# Side-chain swaps in a minibinder against UreF

The target was UreF from Bacillota, an accessory protein that helps urease acquire its nickel. The site spanned helices and neighboring loops, with nonpolar side chains lying among acidic and basic ones.

Target sequence: MDNYVLNLLQLCDSTFPTGAFSHSFGLETYIQDGIIFNKETFSKWNKAYIKEQLVYSDGLACRLAYEALENNDMDTIWMLDGMLRAQILARESREGSRIIGERLLTLGNQLYPSSRLTSYVDRIAKGVSYGHPAIAFALISHSLSIPKNTTVMSYLFSSNANLVQNAVRGIPLGQTQGQQLIKESQDFIADAWNLIETLTEDDFGITASGIEISQMRHEVLHIRIFMS

Starting 86-residue minibinder: SNRERIREKYYKVSMKLVAANQAHARIVAAAYQEAVETGTEEAKARYRETLSDYLDASEHMKESLEVLYKKSGDERILDLLKKYFL

Predicted structure:
Amino acid sequence: MDNYVLNLLQLCDSTFPTGAFSHSFGLETYIQDGIIFNKETFSKWNKAYIKEQLVYSDGLACRLAYEALENNDMDTIWMLDGMLRAQILARESREGSRIIGERLLTLGNQLYPSSRLTSYVDRIAKGVSYGHPAIAFALISHSLSIPKNTTVMSYLFSSNANLVQNAVRGIPLGQTQGQQLIKESQDFIADAWNLIETLTEDDFGITASGIEISQMRHEVLHIRIFMS
Amino acid sequence: SNRERIREKYYKVSMKLVAANQAHARIVAAAYQEAVETGTEEAKARYRETLSDYLDASEHMKESLEVLYKKSGDERILDLLKKYFL
């Protein structure tokens, strides 16, 4: 069914009140340290971030949640949500992801209501679920009959577009350079999906400790560029 | 069983959290050593920021282990709490 295209465009649109599906961890630190200073150095960092961090966290969790929904296995959904929360070690990133997930679920449940979304919102209100954006997006997308591969790639694309916009503001880059980066990312987002498709639950988790530690170090610096 | 599979996933995540925290502690130790050796205000500021980040992350790890223990009932996670936070 192709009915979902406009729904998906709305969910991934930059004007959607969530802003984005992820915060850009470590990017501000690398910019401040002079490691990321132009389009080429950002592209190298971005590829590594997606391939080595998002693939094994948000991306894999989104796929596994989608598959659990196919099997009506809500216990796995709740497990994935809790494990994602536990793995976000930086306080600002954890709070940012919680806010994004809350807004996505609240608006998604108003626009595209379902009993599963209502149940998740209730669990979050009771404090027994966190409400991670990757889980929220999987629930909404599945309820709209968006295919699994489209769901995961759309999540990664939207997250990447936000990272590019942060780079445009923070390095800075030109707006045309930002669009070139988004276009170039389409190939490695497709590659990321191909990798995610081969993974199992055993591959889930923190895989790039350098990136996680950089996220922790920049928490004080984050306010100046990415919390505005 | 499905319950045993989920319990094992909670334990694996708990172990990864501890490993990440230990790596962070090594970075704090290095920042401390630099501050001691150089004595500059820049090195001291970097140490204070790194230490603050570590303390926040450690508090989150403790809370996360408590939640993962309650959800799983896995005594190995309680052992991690005792070893690193009690």

All structures and binding effects described here were computed, and none was measured in a laboratory. Each mutant was made from, and compared with, the best design so far, called the incumbent.

1. The I6L, L17Y, D53L mutant ranked worse, so the starting design stayed. Binder Ile6 had rested against target Asp75 and Met79, Leu17 against target Ala86, and Asp53 against target Arg217. The mutant could not be placed reliably on UreF, which left the responsible swap unknown.

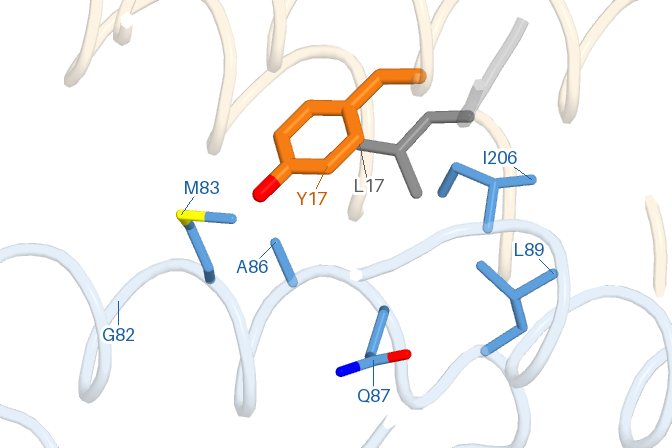
L17Y near target Ala86, Gln87 and Ile206, with the old side chain gray, the new one orange and target residues blue. Here and below, any dashes link polar atoms that lie close in one sampled model; the text goes by what most predictions agree on, which may be fewer bonds.

2. V13F, in the binder's first helix, made predicted binding far stronger and was kept. Valine had reached only target Met83, whereas phenylalanine also met Ala86, Gln87, Phe204 and Gly205. The ring probably filled space between two stretches of UreF that valine was too short to bridge. As the binder shifted, its Lys16 gained a hydrogen bond to the backbone of target Asp202.

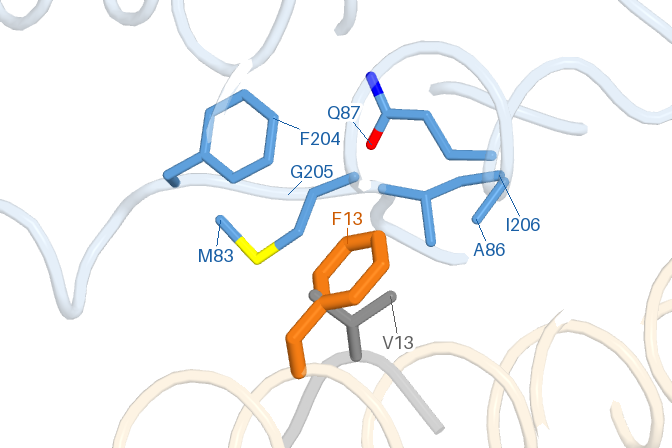
V13F with target Met83, Ala86, Gln87 and Phe204.

3. With H24F, the design ranked better and became the incumbent. Binder His24 had touched target Met216, yet the phenylalanine found no lasting partner. The binder moved, bringing its Phe13, Lys16 and Leu17 onto target Ile206 while Leu17 left target Ala86 and Gln87. The benefit may have been indirect, since the new ring's contacts did not explain it.

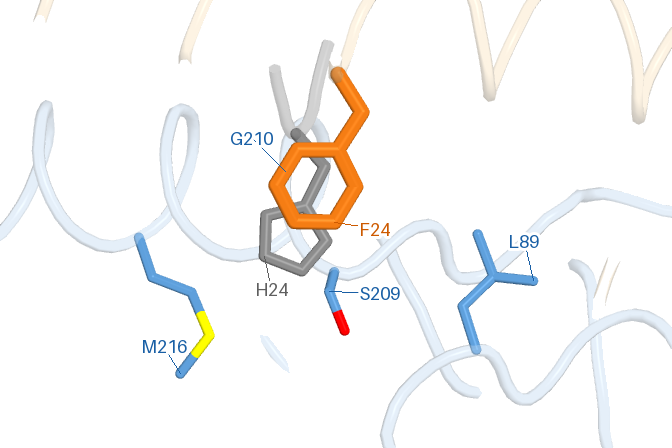
H24F with target Leu89 and Met216.

4. K9L was predicted to be neutral and was not adopted. Leucine preserved this first-helix position's packing against target Met79 and Glu201 but gave up the salt bridge to Asp202. That charge pair apparently added little, or the accompanying shift of the binder compensated for it.

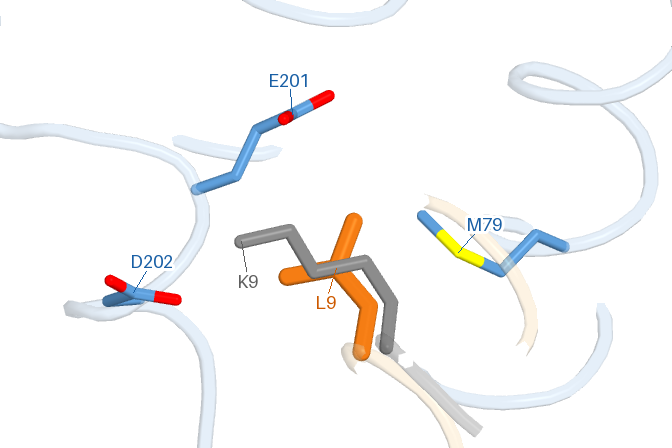
K9L with target Met79, Glu201 and Asp202.

5. F13T ranked far worse and was dropped. Threonine still touched target Met83 and Gln87 but lost Ala86, Phe204 and Ile206. A small, polar side chain seemed unable to span this largely nonpolar patch.

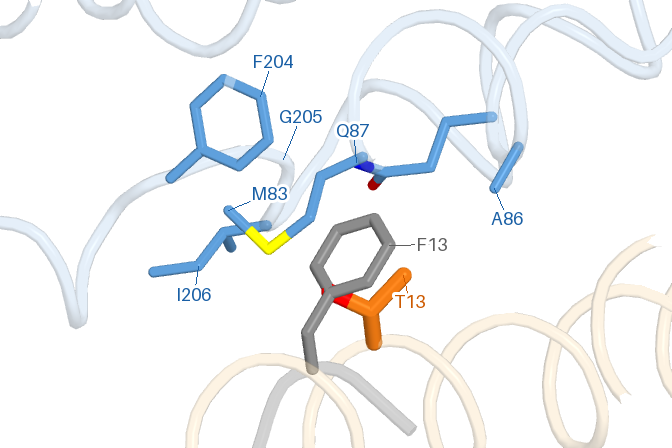
F13T with target Met83, Gln87 and Phe204.

6. Together, F24V, D56M and H60N were predicted to destabilize the complex, and the incumbent stood. Binder position 24 remained without a steady partner. In the second helix, Met56 forfeited the aspartate's salt bridge to target Arg91. Binder His60 had hydrogen-bonded to the backbone of target Arg85 and Ala86, whereas Asn60 bonded to target Leu89 and Arg94. Either polar change could have contributed, but neither was tested alone.

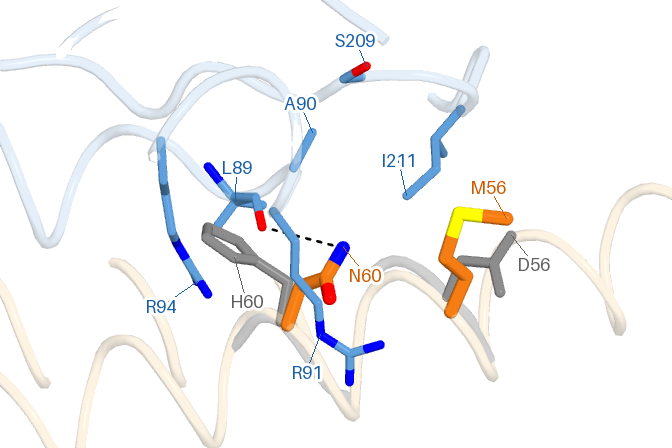
H60N and D56M near target Leu89, Arg91 and Arg94, with the old binder laid onto the new pose.

7. After I6V, A20L and M61E, predicted binding was weaker, and none was kept. Binder Leu20 extended beyond target Ile206 to Thr207 and Ile211, but the shorter Val6 lost target Asp75 and Met79. Binder Glu61 stayed against target Leu89, putting a charge beside a nonpolar side chain. The binder's Asn2 and Arg5 also let go of target Asp73. Such costs may have outweighed the added packing.

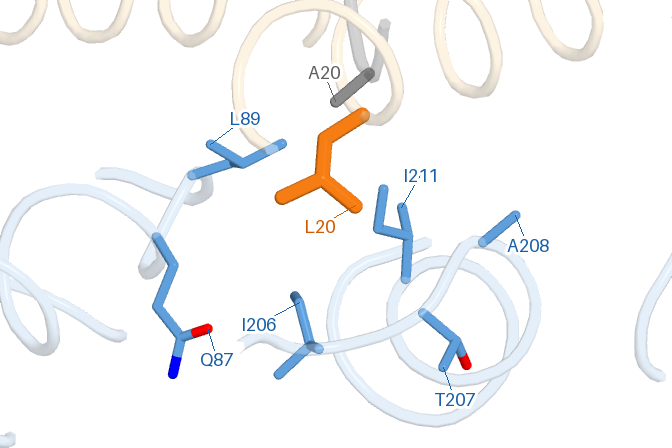
A20L with target Ile206, Thr207 and Ile211.

8. N2D was predicted to be strongly deleterious and was discarded. Binder Asn2, at the start of the first helix, had hydrogen-bonded to target Asp73. Aspartate, whose charged side chain cannot donate that bond, held no steady contact. Binder Arg5 also lost its salt bridges to target Asp73 and Glu201 and its hydrogen bond to Thr76, suggesting that the asparagine helped position a wider polar network.

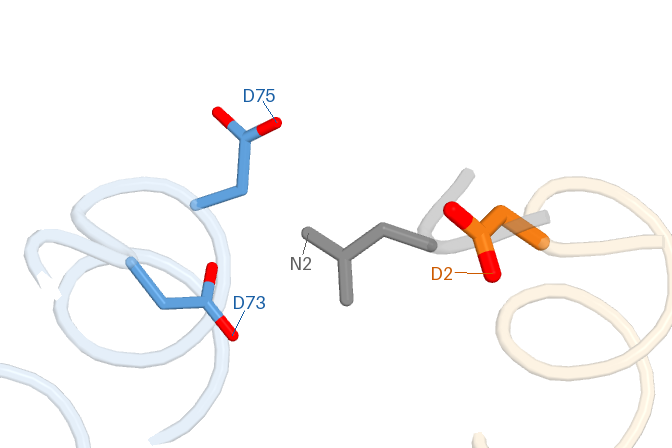
N2D with target Asp73 and Asp75.

9. The mutant carrying F13H, F24H and I27N ranked far worse and was set aside. It gave no dependable model of the complex, so its contacts were unknown. Binder Phe13 had been well surrounded, Phe24 had lacked a steady partner, and Ile27 had only grazed target Ile211 and Ser214. Losing Phe13 was a plausible cause, although the mutant also undid the favorable H24F.

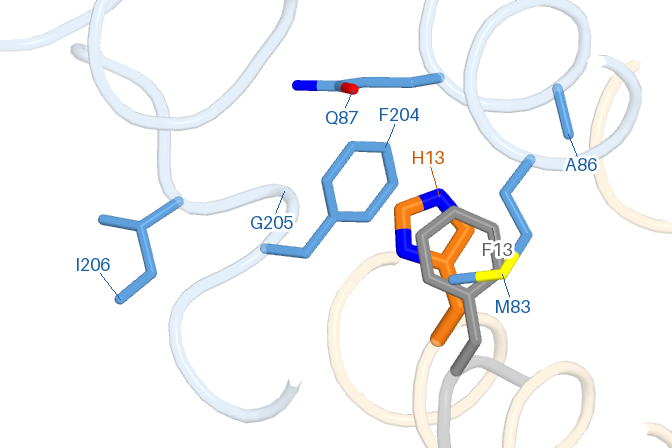
F13H with target Met83, Phe204 and Ile206.

10. Combining N2R, F24Q and I27T made predicted binding far weaker, leaving the incumbent in place. Binder Gln24 and Thr27 reached target Met216 and His218, respectively. However, binder Arg2 failed to hold target Asp73 despite their opposite charges, and Arg5 again lost its polar partners. The resemblance to N2D hinted that asparagine's fit mattered more than charge, though the other swaps clouded the comparison.

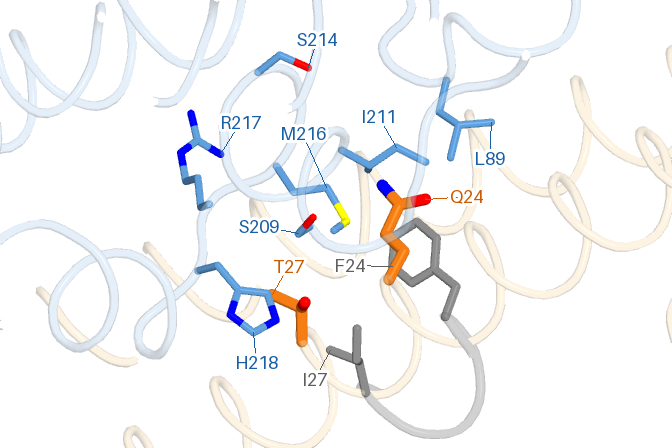
I27T and F24Q with target Ile211, Met216 and His218.

11. A20I, E49Q and L68F were jointly predicted to stabilize the complex, and all three entered the incumbent. In the binder's second helix, Leu68 had lacked a steady contact, whereas Phe68 lay against target Gly82, Met83 and Ala86. Binder Ile20 only brushed target Leu89, replacing alanine's contact with Ile206, and binder position 49 stayed unengaged. The new ring plausibly offset binder Phe13 slipping off target Ala86 and Ile206, but no mutant isolated its effect.

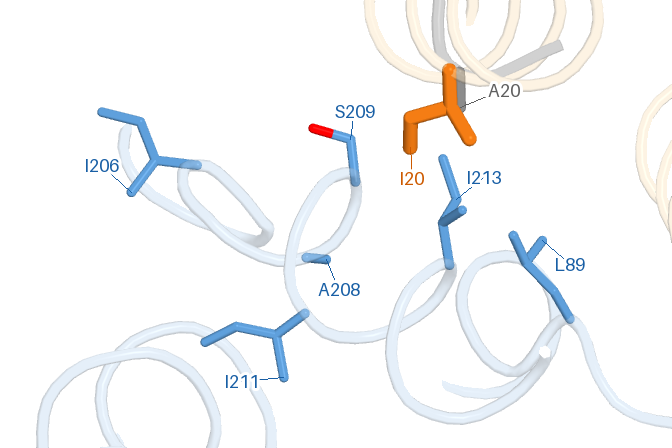
A20I with target Leu89, Ile206 and Ile211.

12. K9L, made on this incumbent, ranked about the same, so lysine stayed. Leucine again kept target Met79 and Glu201 while losing the Asp202 salt bridge. This suggested that lysine's hydrocarbon stem supplied much of what the position needed.

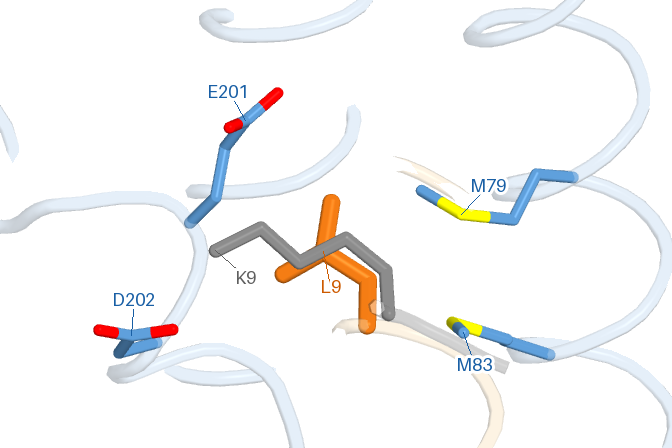
K9L with target Met79, Met83, Glu201 and Asp202.

13. A29E left predicted binding essentially unchanged and was not carried forward. Neither alanine nor glutamate made steady contact with UreF from this first-helix position, which probably explained the tolerance for added charge.

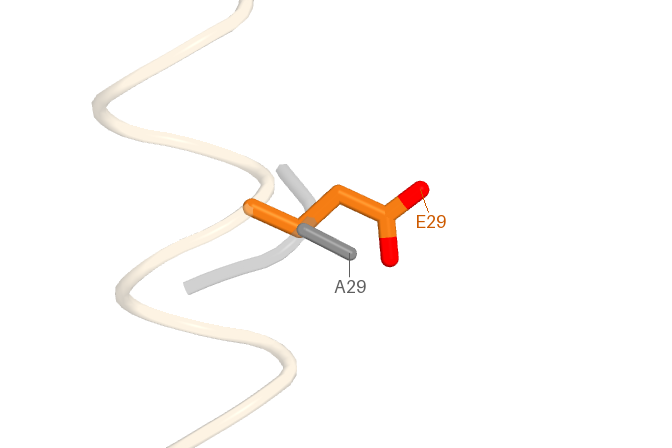
A29E, with no target residue close enough to draw.

14. F13K was predicted to destabilize the complex severely and was rejected. The ring had nestled against target Met83, Gln87 and Phe204, and no trustworthy placement emerged for the lysine mutant. Burying a flexible, charged side chain there was presumably costly.

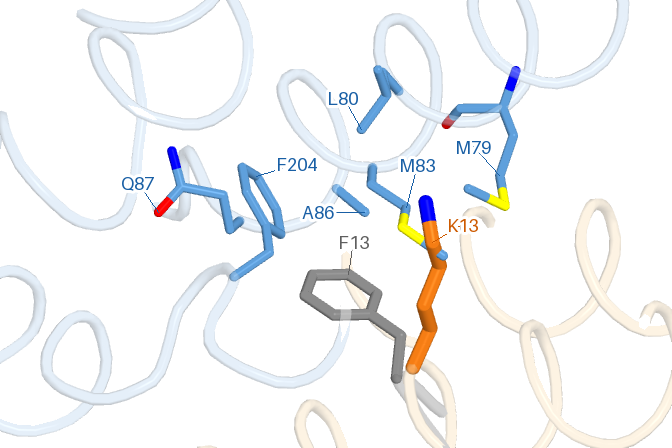
F13K laid onto the earlier design's pose, near target Met83, Gln87 and Phe204.

15. F13V ranked worse, and phenylalanine was retained. Valine held on to target Met83 but fell short of Gln87 and Phe204. Nonpolar character apparently needed to come with sufficient reach.

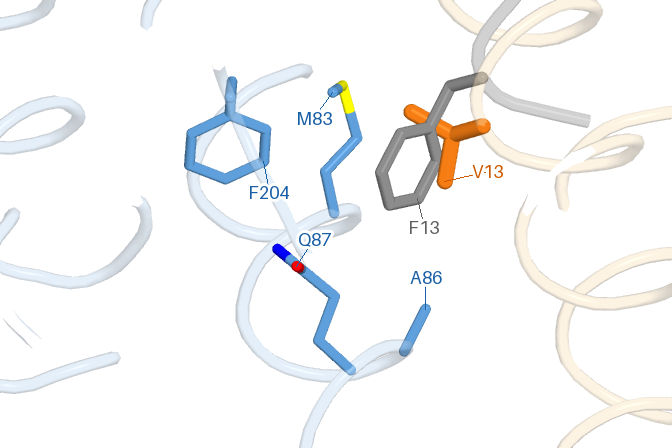
F13V with target Met83, Gln87 and Phe204.

16. F13H on its own made predicted binding far weaker and was not kept. Histidine hydrogen-bonded to target Gln87 and touched Gly205 and Ile206, but left Met83 and Phe204. In the shifted complex, binder Asn2 and Arg5 lost target Asp73. A smaller, polar ring seemed a poor substitute for phenylalanine, even with a new hydrogen bond.

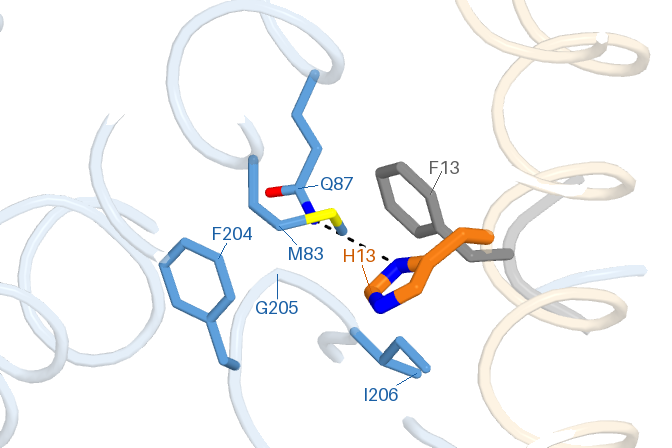
F13H near target Met83, Gln87 and Phe204, with the old binder laid onto the new pose.

The best design overall was mutant 11, which carried V13F, A20I, H24F, E49Q and L68F. It ranked far better than the start, and its interface was predicted with confidence.

Final sequence: SNRERIREKYYKFSMKLVAINQAFARIVAAAYQEAVETGTEEAKARYRQTLSDYLDASEHMKESLEVFYKKSGDERILDLLKKYFL

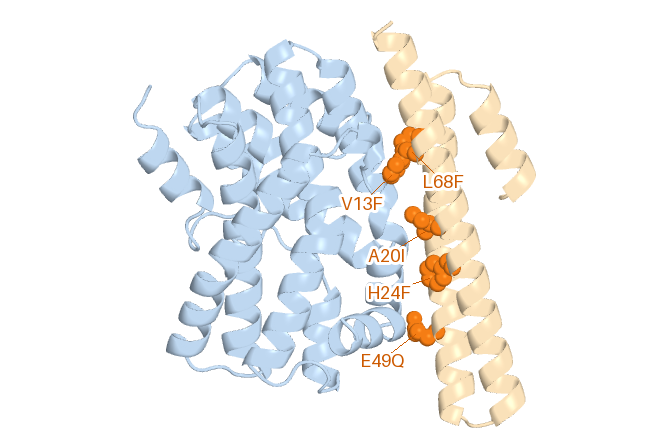
The final complex, with the target pale blue, the binder pale orange and side chains that differ from the start as orange spheres.

Above all, the predictions favored a large, nonpolar ring at binder position 13, against target Met83, Gln87 and Phe204. Valine, threonine, histidine and lysine all ranked below phenylalanine there. Binder Phe68 covered the adjoining surface, though its benefit was seen only alongside Ile20 and Gln49. Phenylalanine was also preferred to histidine at binder position 24, for reasons the contacts left unclear.

Around that center, the predictions favored preserving polar partners: binder Asn2 and Arg5 facing target Asp73 and, less certainly, binder His60 bonding to the backbone of target Arg85 and Ala86. Binder position 9 accepted lysine or leucine, and position 29 tolerated glutamate. The changes to avoid were small, polar or charged side chains at position 13 and swaps that disturbed the polar network at the start of the first helix.